# Mutating a minibinder against a tail assembly chaperone

The binder covered a largely helical surface of its target, a tail assembly chaperone, where aliphatic side chains and a tyrosine lay among charged residues. The binder itself was a 64-residue minibinder that met this surface with its first two helices. All structures and binding outcomes described here came from computation, and none was measured.

Target sequence: MSKYMEIEVNGEIYKLVAGFGFLHEVNKKLAVDVKSAGTKKEIGLKYMVASIIDGDIDALVDCIFYMNSGQTPRLKKQQIESYLEDVEDIDKVFEDVINFLSHANVCRKEVMQLMSVQEAETK

Starting binder sequence: MKRRNRGVRILLRLFGSIVKESGEIEENHYDLIIKVIRKYYEANGLPYEDMDKEEVRRFLKLFQ

In silico complex, binder last:
Amino acid sequence: MSKYMEIEVNGEIYKLVAGFGFLHEVNKKLAVDVKSAGTKKEIGLKYMVASIIDGDIDALVDCIFYMNSGQTPRLKKQQIESYLEDVEDIDKVFEDVINFLSHANVCRKEVMQLMSVQEAETK
Amino acid sequence: MKRRNRGVRILLRLFGSIVKESGEIEENHYDLIIKVIRKYYEANGLPYEDMDKEEVRRFLKLFQ
């Protein structure tokens, strides 16, 4: 499995990496204050992945943007949005991102737990 | 794109678990929780009515 993904935007190749930098950016954005621990509970990765599972395009844009963080060349969010508007099979992009995250060392356990849905008992 | 609600249910159970364990998510975060609840109603084709903090807490008990 590759250590990174690539996407082509207007003839230029951009790298997407799901490393510690990605994880830190995602989890900095969203935490909730929890009294019992006296600290914040980081939910950013869970929220992003859950949103992508449900087909939330804004979450997919954010995920790609954060995975490109620290890479050269840099993507702007508007470039990602335009790319997704024109891509032949956007469902494949959702799938490829989820599959990539599910194999990345820093987040694979958490992603796999989210993909093993607990609501199976309701149906 | 098909209607999807698996992710939103995961998030509601996460928030429900947090509230059950701590009894406390700071009030300034309930807008985020309401956003997820709205997605739940939309995914199920249900009309959403705005909720106050107490209504949100009652709703989250369904996911504890």
């Amino acid at each position: 499995m590759s250590k990174y993904m690539e996407i082509e935007v207007n003839g230029e190749i951009y790298k997407l990496v799901a490393g510690f930098g990605f994880l830190h950016e995602v989890n900095k954005k969203l935490a909730v204050d929890v009294k019992s621990a006296g600290t914040k509970k980081e939910i950013g990765l869970k929220y992003m992945v859950a949103s992508i599972i449900d087909g939330d395009i804004d979450a997919l844009v954010d995920c790609i943007f954060y995975m490109n963080s620290g890479q050269t060349p840099r993507l702007k969010k508007q470039q990602i949005e335009s790319y997704l508007e024109d891509v032949e099979d956007i469902d494949k992009v959702f799938e490829d991102v989820i599959n990539f995250l599910s194999h990345a060392n820093v987040c694979r356990k958490e992603v796999m737990q989210l993909m093993s849905v607990q609501e199976a008992e309701t149906k | 794109m098909k209607r999807r609600n698996r992710g939103v249910r995961i998030l509601l159970r996460l928030f429900g678990s947090i509230v059950k364990e701590s009894g406390e998510i700071e009030e300034n975060h309930y807008d985020l929780i309401i956003k997820v609840i709205r997605k739940y109603y939309e995914a199920n084709g249900l009309p959403y009515e705005d909720m106050d903090k107490e209504e949100v807490r009652r709703f989250l008990k369904l996911f504890q």

In the binder's first helix, Arg6, Gly7 and Val8 made backbone hydrogen bonds to target Asp54, and Arg6 also rested against target Ile53. Further along, Ile10 met target Leu114 and Val117, Leu11 met target Tyr47 and Ala50, and Leu14 and Phe15 lay against target Ile43. From the second helix, Leu32 and Val36 touched target Tyr47, while Lys39 formed a salt bridge with target Asp56. Each variant was made by mutating the running best, which at first was this starting binder.

1. Relative to the running best, Met1→Leu made the predicted interaction neither stronger nor weaker. Neither side chain held a lasting contact with the target from this terminal loop position, which probably explains the tolerance. Binder His29 gained a hydrogen bond to the backbone of target Ala31, without evident benefit, and the mutation was not kept.

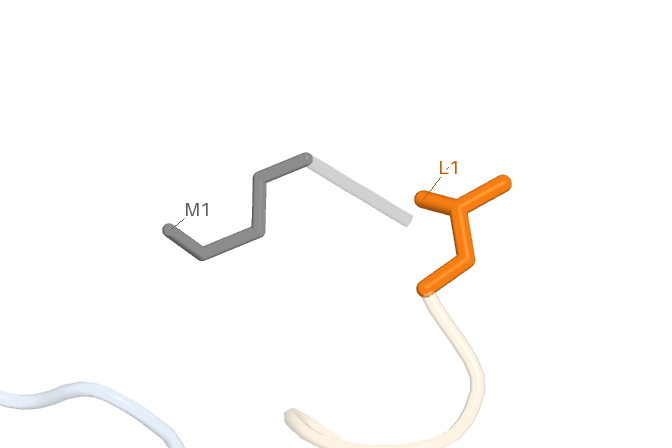
Met1→Leu, with the old binder laid onto the new pose; close-ups show the old side chain in gray, the new one in orange and target residues in blue, though none is near enough to appear here. Each close-up shows one of several predicted models, with close polar atoms joined by dashes; a bond that most other predictions lack is treated as absent in the text.

2. Once the binder acquired Arg6→Tyr, the modelled complex was less stable. The backbone hydrogen bond from this first-helix position to target Asp54 survived, but tyrosine lay against target Gln118 and Thr122 instead of Ile53. Arginine's long, flexible stem may have covered that hydrophobic residue in a way a rigid ring could not. Arg6 stayed.

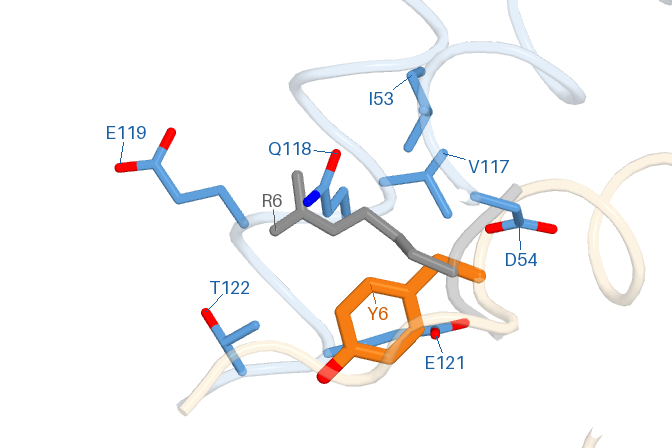
Arg6→Tyr among target residues including Ile53, Asp54, Gln118 and Thr122.

3. With Met1→Phe, Asn5→Asp and Glu24→His, all in loops, the predicted affinity stayed about where it was. Phe1 reached target Asp91, Asp5 grazed target Asp54 as asparagine had, and position 24 still had no stable partner. Binder Leu14 lost its contact with target Lys46. These changes may have been minor or may have offset each other, and none was carried forward.

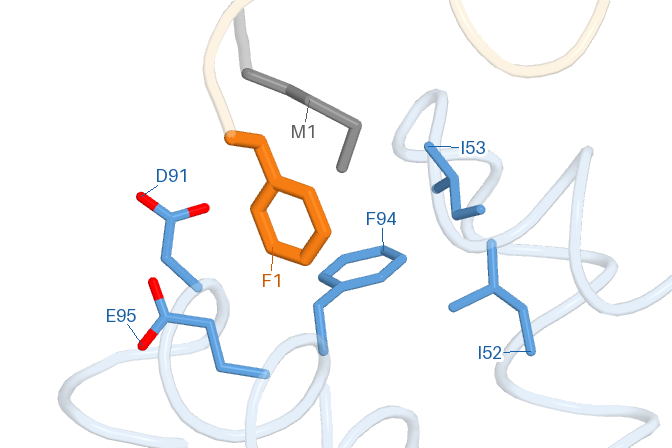
Met1→Phe near target Asp91, Phe94 and Glu95, with the old binder laid onto the new pose.

4. Introducing Arg4→Tyr, Gly7→Met and Lys35→Leu lowered the computed affinity. Loop residue 4 lost its faint contact with target Asp54. In the first helix, Met7 pressed against target Tyr47, Ala50, Ser51 and Asp54, where glycine had made a backbone hydrogen bond. In the second, Leu35 met target Val34 and Tyr47, whereas lysine had only brushed the latter. The binder shifted, losing the Val8 hydrogen bond, the Val36 packing and the Lys39 salt bridge. Bulk at position 7 plausibly displaced it, although no mutation was isolated. The variant was dropped.

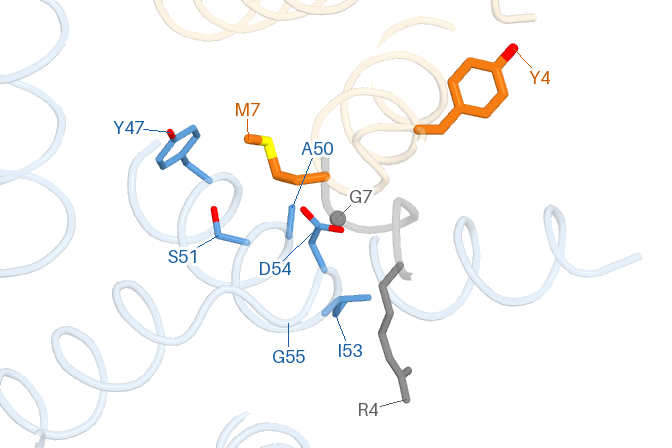
Gly7→Met and Arg4→Tyr with target Tyr47, Ala50, Ser51 and Asp54.

5. For the variant carrying Arg4→Met, Arg13→Lys and Glu26→His, the predicted verdict was an impaired binder. Met4 gave up arginine's marginal contact with target Asp54, and loop position 26 remained without a steady partner. In the first helix, Lys13 formed a salt bridge with target Glu121, where arginine had only skimmed target Thr122. The contacts did not explain the decline, and the starting design remained the running best.

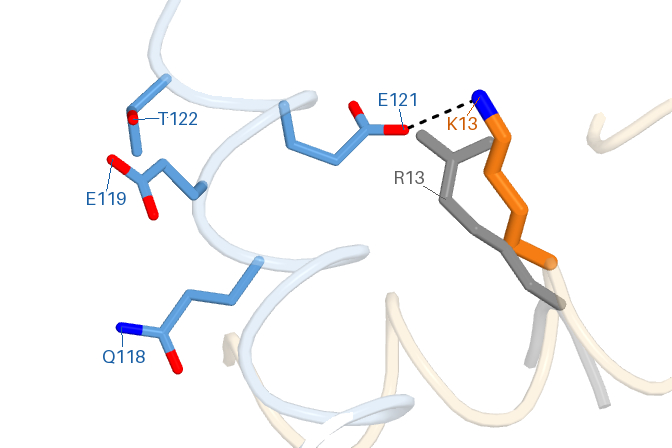
Arg13→Lys with target Gln118, Glu119, Glu121 and Thr122.

6. Compared with the running best, Met1→Arg, Leu11→Trp and Lys39→Arg made the predicted interaction far weaker. The binder could not be placed reliably, so its new contacts were unknown. Tryptophan may have been too large for leucine's place against target Tyr47 and Ala50, or arginine may have disturbed the second helix's salt bridge to target Asp56. Position 1, tolerant so far, seemed a less likely cause. All three mutations were discarded.

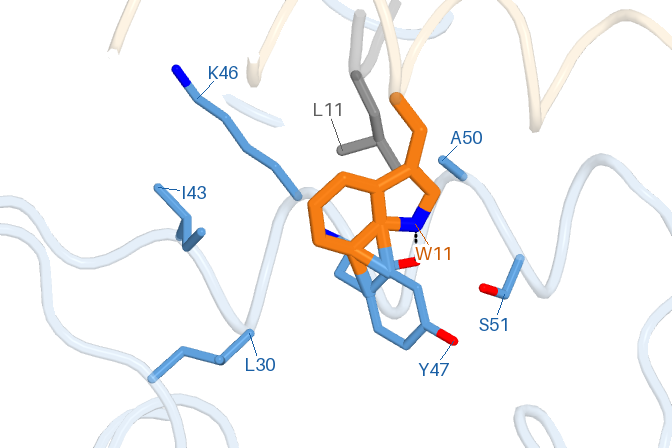
Leu11→Trp with target Ile43, Lys46, Tyr47 and Ala50.

7. When the binder took on Arg6→His, the complex was predicted to be less stable. Histidine kept the backbone hydrogen bond to target Asp54 but touched target Gln118 in place of Ile53, and the binder moved. Both ring-bearing replacements had now lost Ile53, supporting the inference that arginine's packing there mattered. Arg6 was again retained.

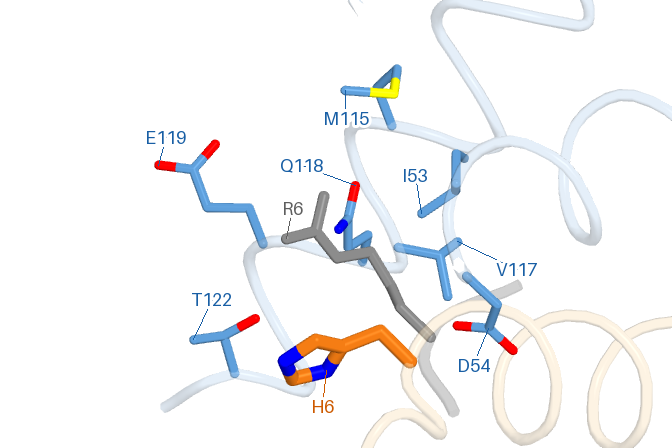
Arg6→His with target Ile53, Asp54, Met115 and Gln118.

8. With Leu11→Val, the computed affinity fell sharply. No dependable binding arrangement emerged, and the mutation was rejected. Valine is shorter than leucine and branches next to the backbone, so it may have failed to reach target Tyr47 and Ala50 while also suiting the first helix less well. Together with the tryptophan variant, this suggested that position 11 depended on size and shape as well as hydrophobicity.

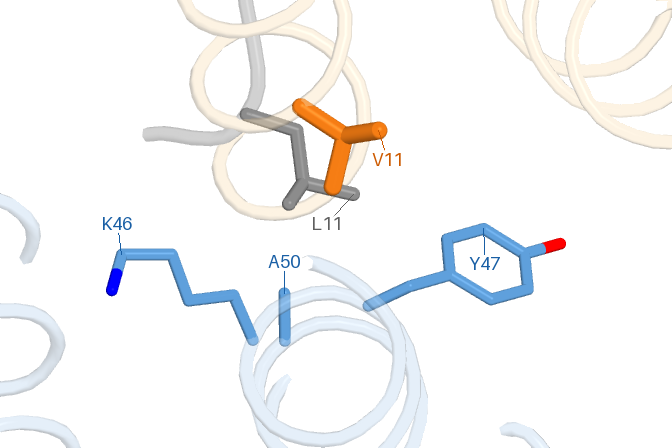
Leu11→Val with target Lys46, Tyr47 and Ala50.

9. Introducing Ile10→Met into the first helix greatly raised the predicted affinity. Isoleucine had touched target Leu114 and Val117, whereas methionine reached target Ile53, Leu114, Met115 and Gln118. Its longer, unbranched chain probably fitted further into this mostly hydrophobic patch. The binder also shifted, bringing Arg13 against target Val117, Lys35 against target Tyr47, and Glu26 into a salt bridge with target Lys40. This variant became the running best.

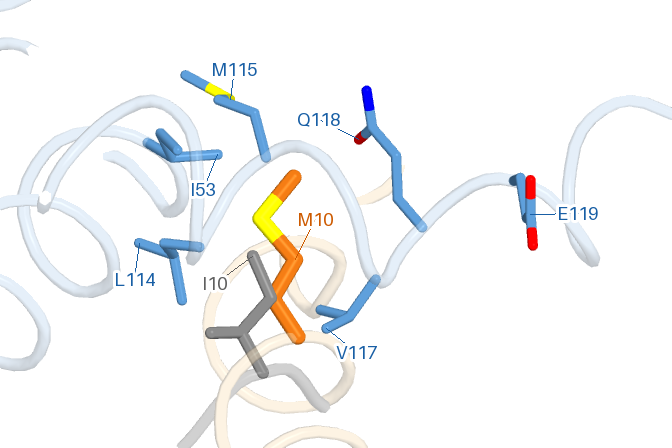
Ile10→Met with target Ile53, Leu114, Met115, Val117 and Gln118.

10. The Asn5→Ser variant was modelled as an equivalent binder. Like asparagine, serine only grazed target Asp54 from its loop, so exchanging these small polar side chains probably mattered little. Binder Arg13 picked up a contact with target Glu121, but the running best was unchanged.

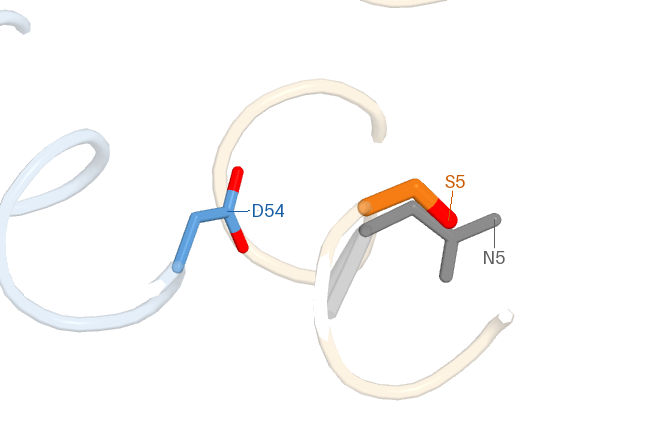
Asn5→Ser beside target Asp54.

11. Relative to the running best, Lys2→Gly, Val8→His and Glu27→Asn made the computed interaction much weaker. The variant had no trustworthy placement on the target. Beforehand, loop residue Lys2 had lacked a lasting contact and second-helix Glu27 had only brushed target Ser36, while Val8 had made a backbone hydrogen bond to target Asp54. Histidine might have upset that close approach, though the other mutations could not be cleared. None was kept.

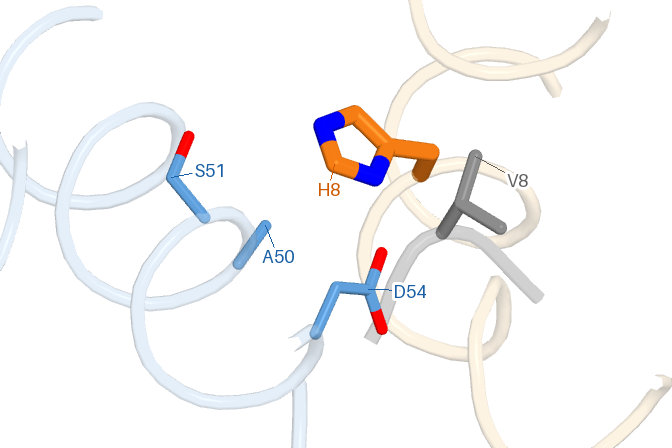
Val8→His with target Ala50, Ser51 and Asp54.

12. Once the binder acquired Leu32→Val, the modelled complex was more stable. In the running best, this second-helix leucine had contacted target Leu30, Val34, Ile43 and Tyr47. Valine kept all but Tyr47, and neighbouring binder Asp31 gained a contact with target Val34. The smaller side chain may have let the helix settle more comfortably, so the same substitution that was costly at position 11 helped here. Val32 joined Met10 in the running best.

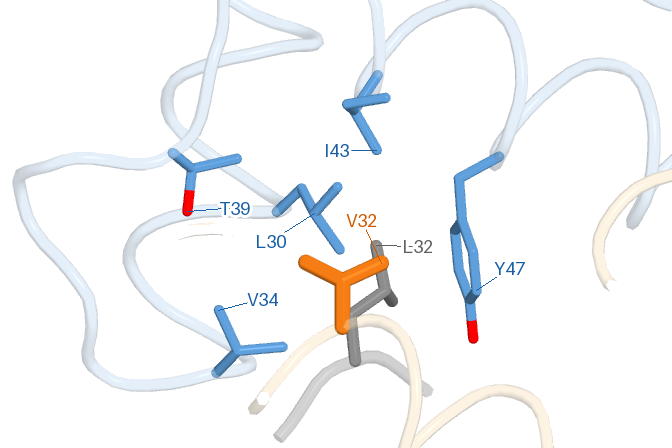
Leu32→Val with target Leu30, Val34, Ile43 and Tyr47.

13. With Leu14→Tyr, the expected affinity remained about the same. This first-helix leucine had touched target Lys46 and Val117, and tyrosine kept only Lys46. Binder Met10 also lost a contact with target Val117. A ring can lie along lysine's hydrocarbon stem, which perhaps compensated. The running best kept its leucine.

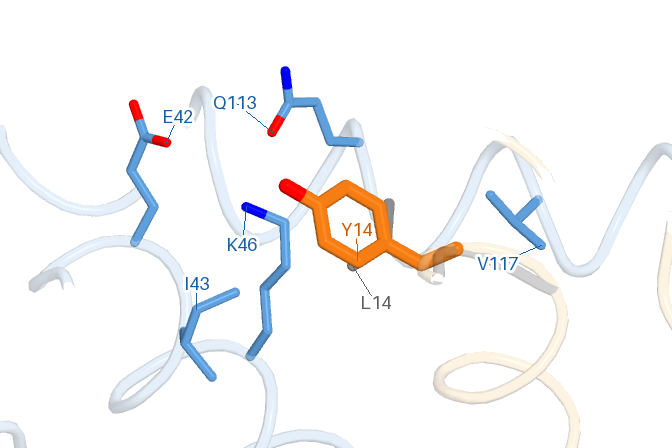
Leu14→Tyr with target Glu42, Ile43, Lys46 and Val117.

14. Introducing Gly7→Arg, Arg13→Lys and Leu14→Phe into the first helix greatly lowered the predicted affinity. The complex was too uncertain to show what became of the earlier contacts with target Asp54, Val117 and Lys46. Since position 14 had just tolerated a ring and position 13 kept its charge, crowding by arginine at position 7 seemed the likeliest cause, though it was not tested alone. The variant was set aside.

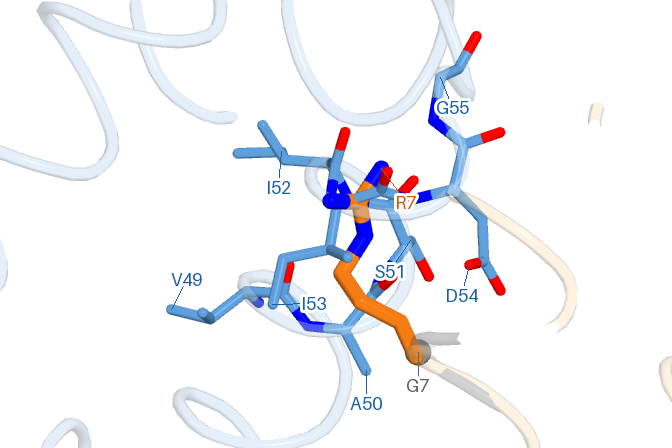
Gly7→Arg near target Ala50, Ser51, Ile53 and Asp54, with the variant laid onto the earlier design's pose.

15. For the variant combining Leu14→Tyr, Tyr30→Leu and Lys35→Leu, the predicted verdict was an improved binder. Tyr14 again kept target Lys46 and lost Val117. In the second helix, position 30 had no steady target contact before or after, Leu35 took over lysine's packing against target Val34 and Tyr47, and Asp31 gained a salt bridge with target Lys40. Leu14→Tyr alone had been neutral, pointing to the other mutations or to the combination. Leucine may have suited those hydrophobic neighbours better than lysine, with any benefit in variant 4 masked by its companions. All three mutations were carried forward.

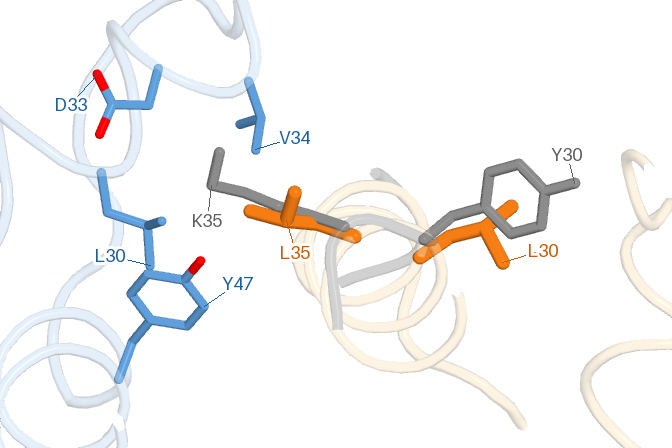
Lys35→Leu and Tyr30→Leu with target Leu30, Asp33, Val34 and Tyr47.

16. Against the running best, Arg13→Asn, Tyr14→Phe and Leu35→Phe made the predicted interaction weaker. Arg13 had stretched along target Val117, Gln118 and Glu119, but the shorter asparagine reached only Val117. Phe14 still met target Lys46, and Phe35 added target Asp33 to leucine's contacts. Elsewhere, binder Asp31 gained a hydrogen bond to target Ser36, and binder Val32 traded target Leu30 for Val34. Binder Arg9 lost its salt bridge to target Glu119, and binder Leu11 left target Ala50. The losses apparently outweighed the gains, with no single mutation identifiable as the cause, and the variant was not kept.

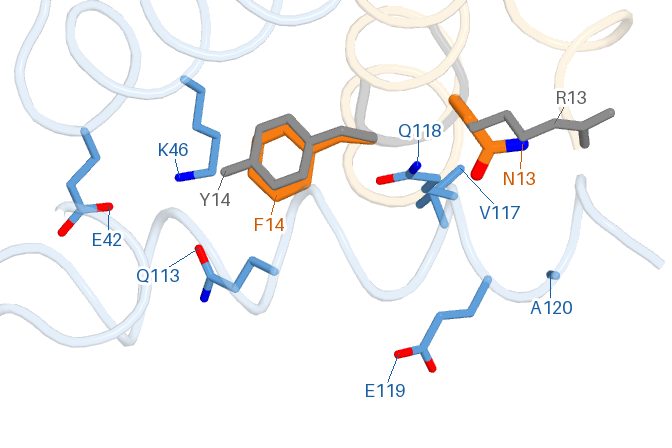
Arg13→Asn and Tyr14→Phe with target Lys46, Val117, Gln118 and Glu119.

The overall best was variant 15, which carried Ile10→Met, Leu14→Tyr, Tyr30→Leu, Leu32→Val and Lys35→Leu. It was predicted to bind far better than the starting design, and its interface was modelled with confidence.

Final binder sequence: MKRRNRGVRMLLRYFGSIVKESGEIEENHLDVIILVIRKYYEANGLPYEDMDKEEVRRFLKLFQ

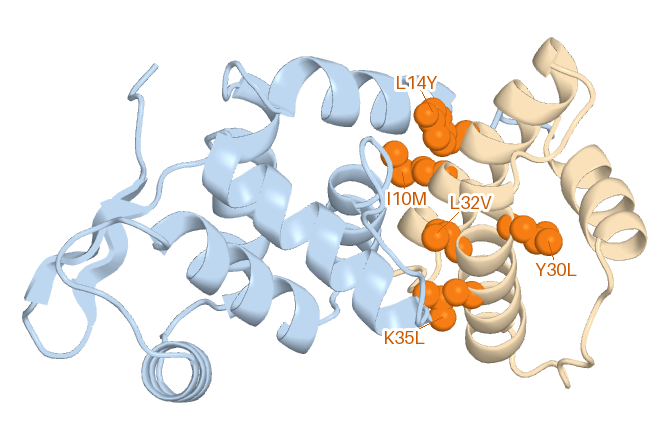
The whole final complex, with the target in pale blue, the binder in pale orange and the side chains that differ from the start as orange spheres.

On the binder's first helix, the predictions favored backbone hydrogen bonds from positions 6 to 8 to target Asp54, with arginine at 6 covering target Ile53 and, apparently, glycine at 7 leaving room. They favored a long, flexible methionine at 10 for the patch around target Ile53, Leu114 and Met115, and leucine at 11 against target Tyr47 and Ala50. Position 14 accepted leucine or tyrosine.

On the second helix, they favored a compact valine at 32 beside target Leu30 and Ile43. The best design also set Leu35 and Val36 against target Tyr47, and paired binder Arg9, Asp31 and Lys39 with target Glu119, Lys40 and Asp56, respectively, although the separate value of these contacts was not established.

The predictions argued against tyrosine or histidine at binder position 6 and valine at 11. Less certainly, because the mutations came in groups, they disfavored large side chains at 7, histidine at 8, tryptophan at 11 and replacing Arg13. The changes tried at loop positions 1 and 5 offered no predicted gain.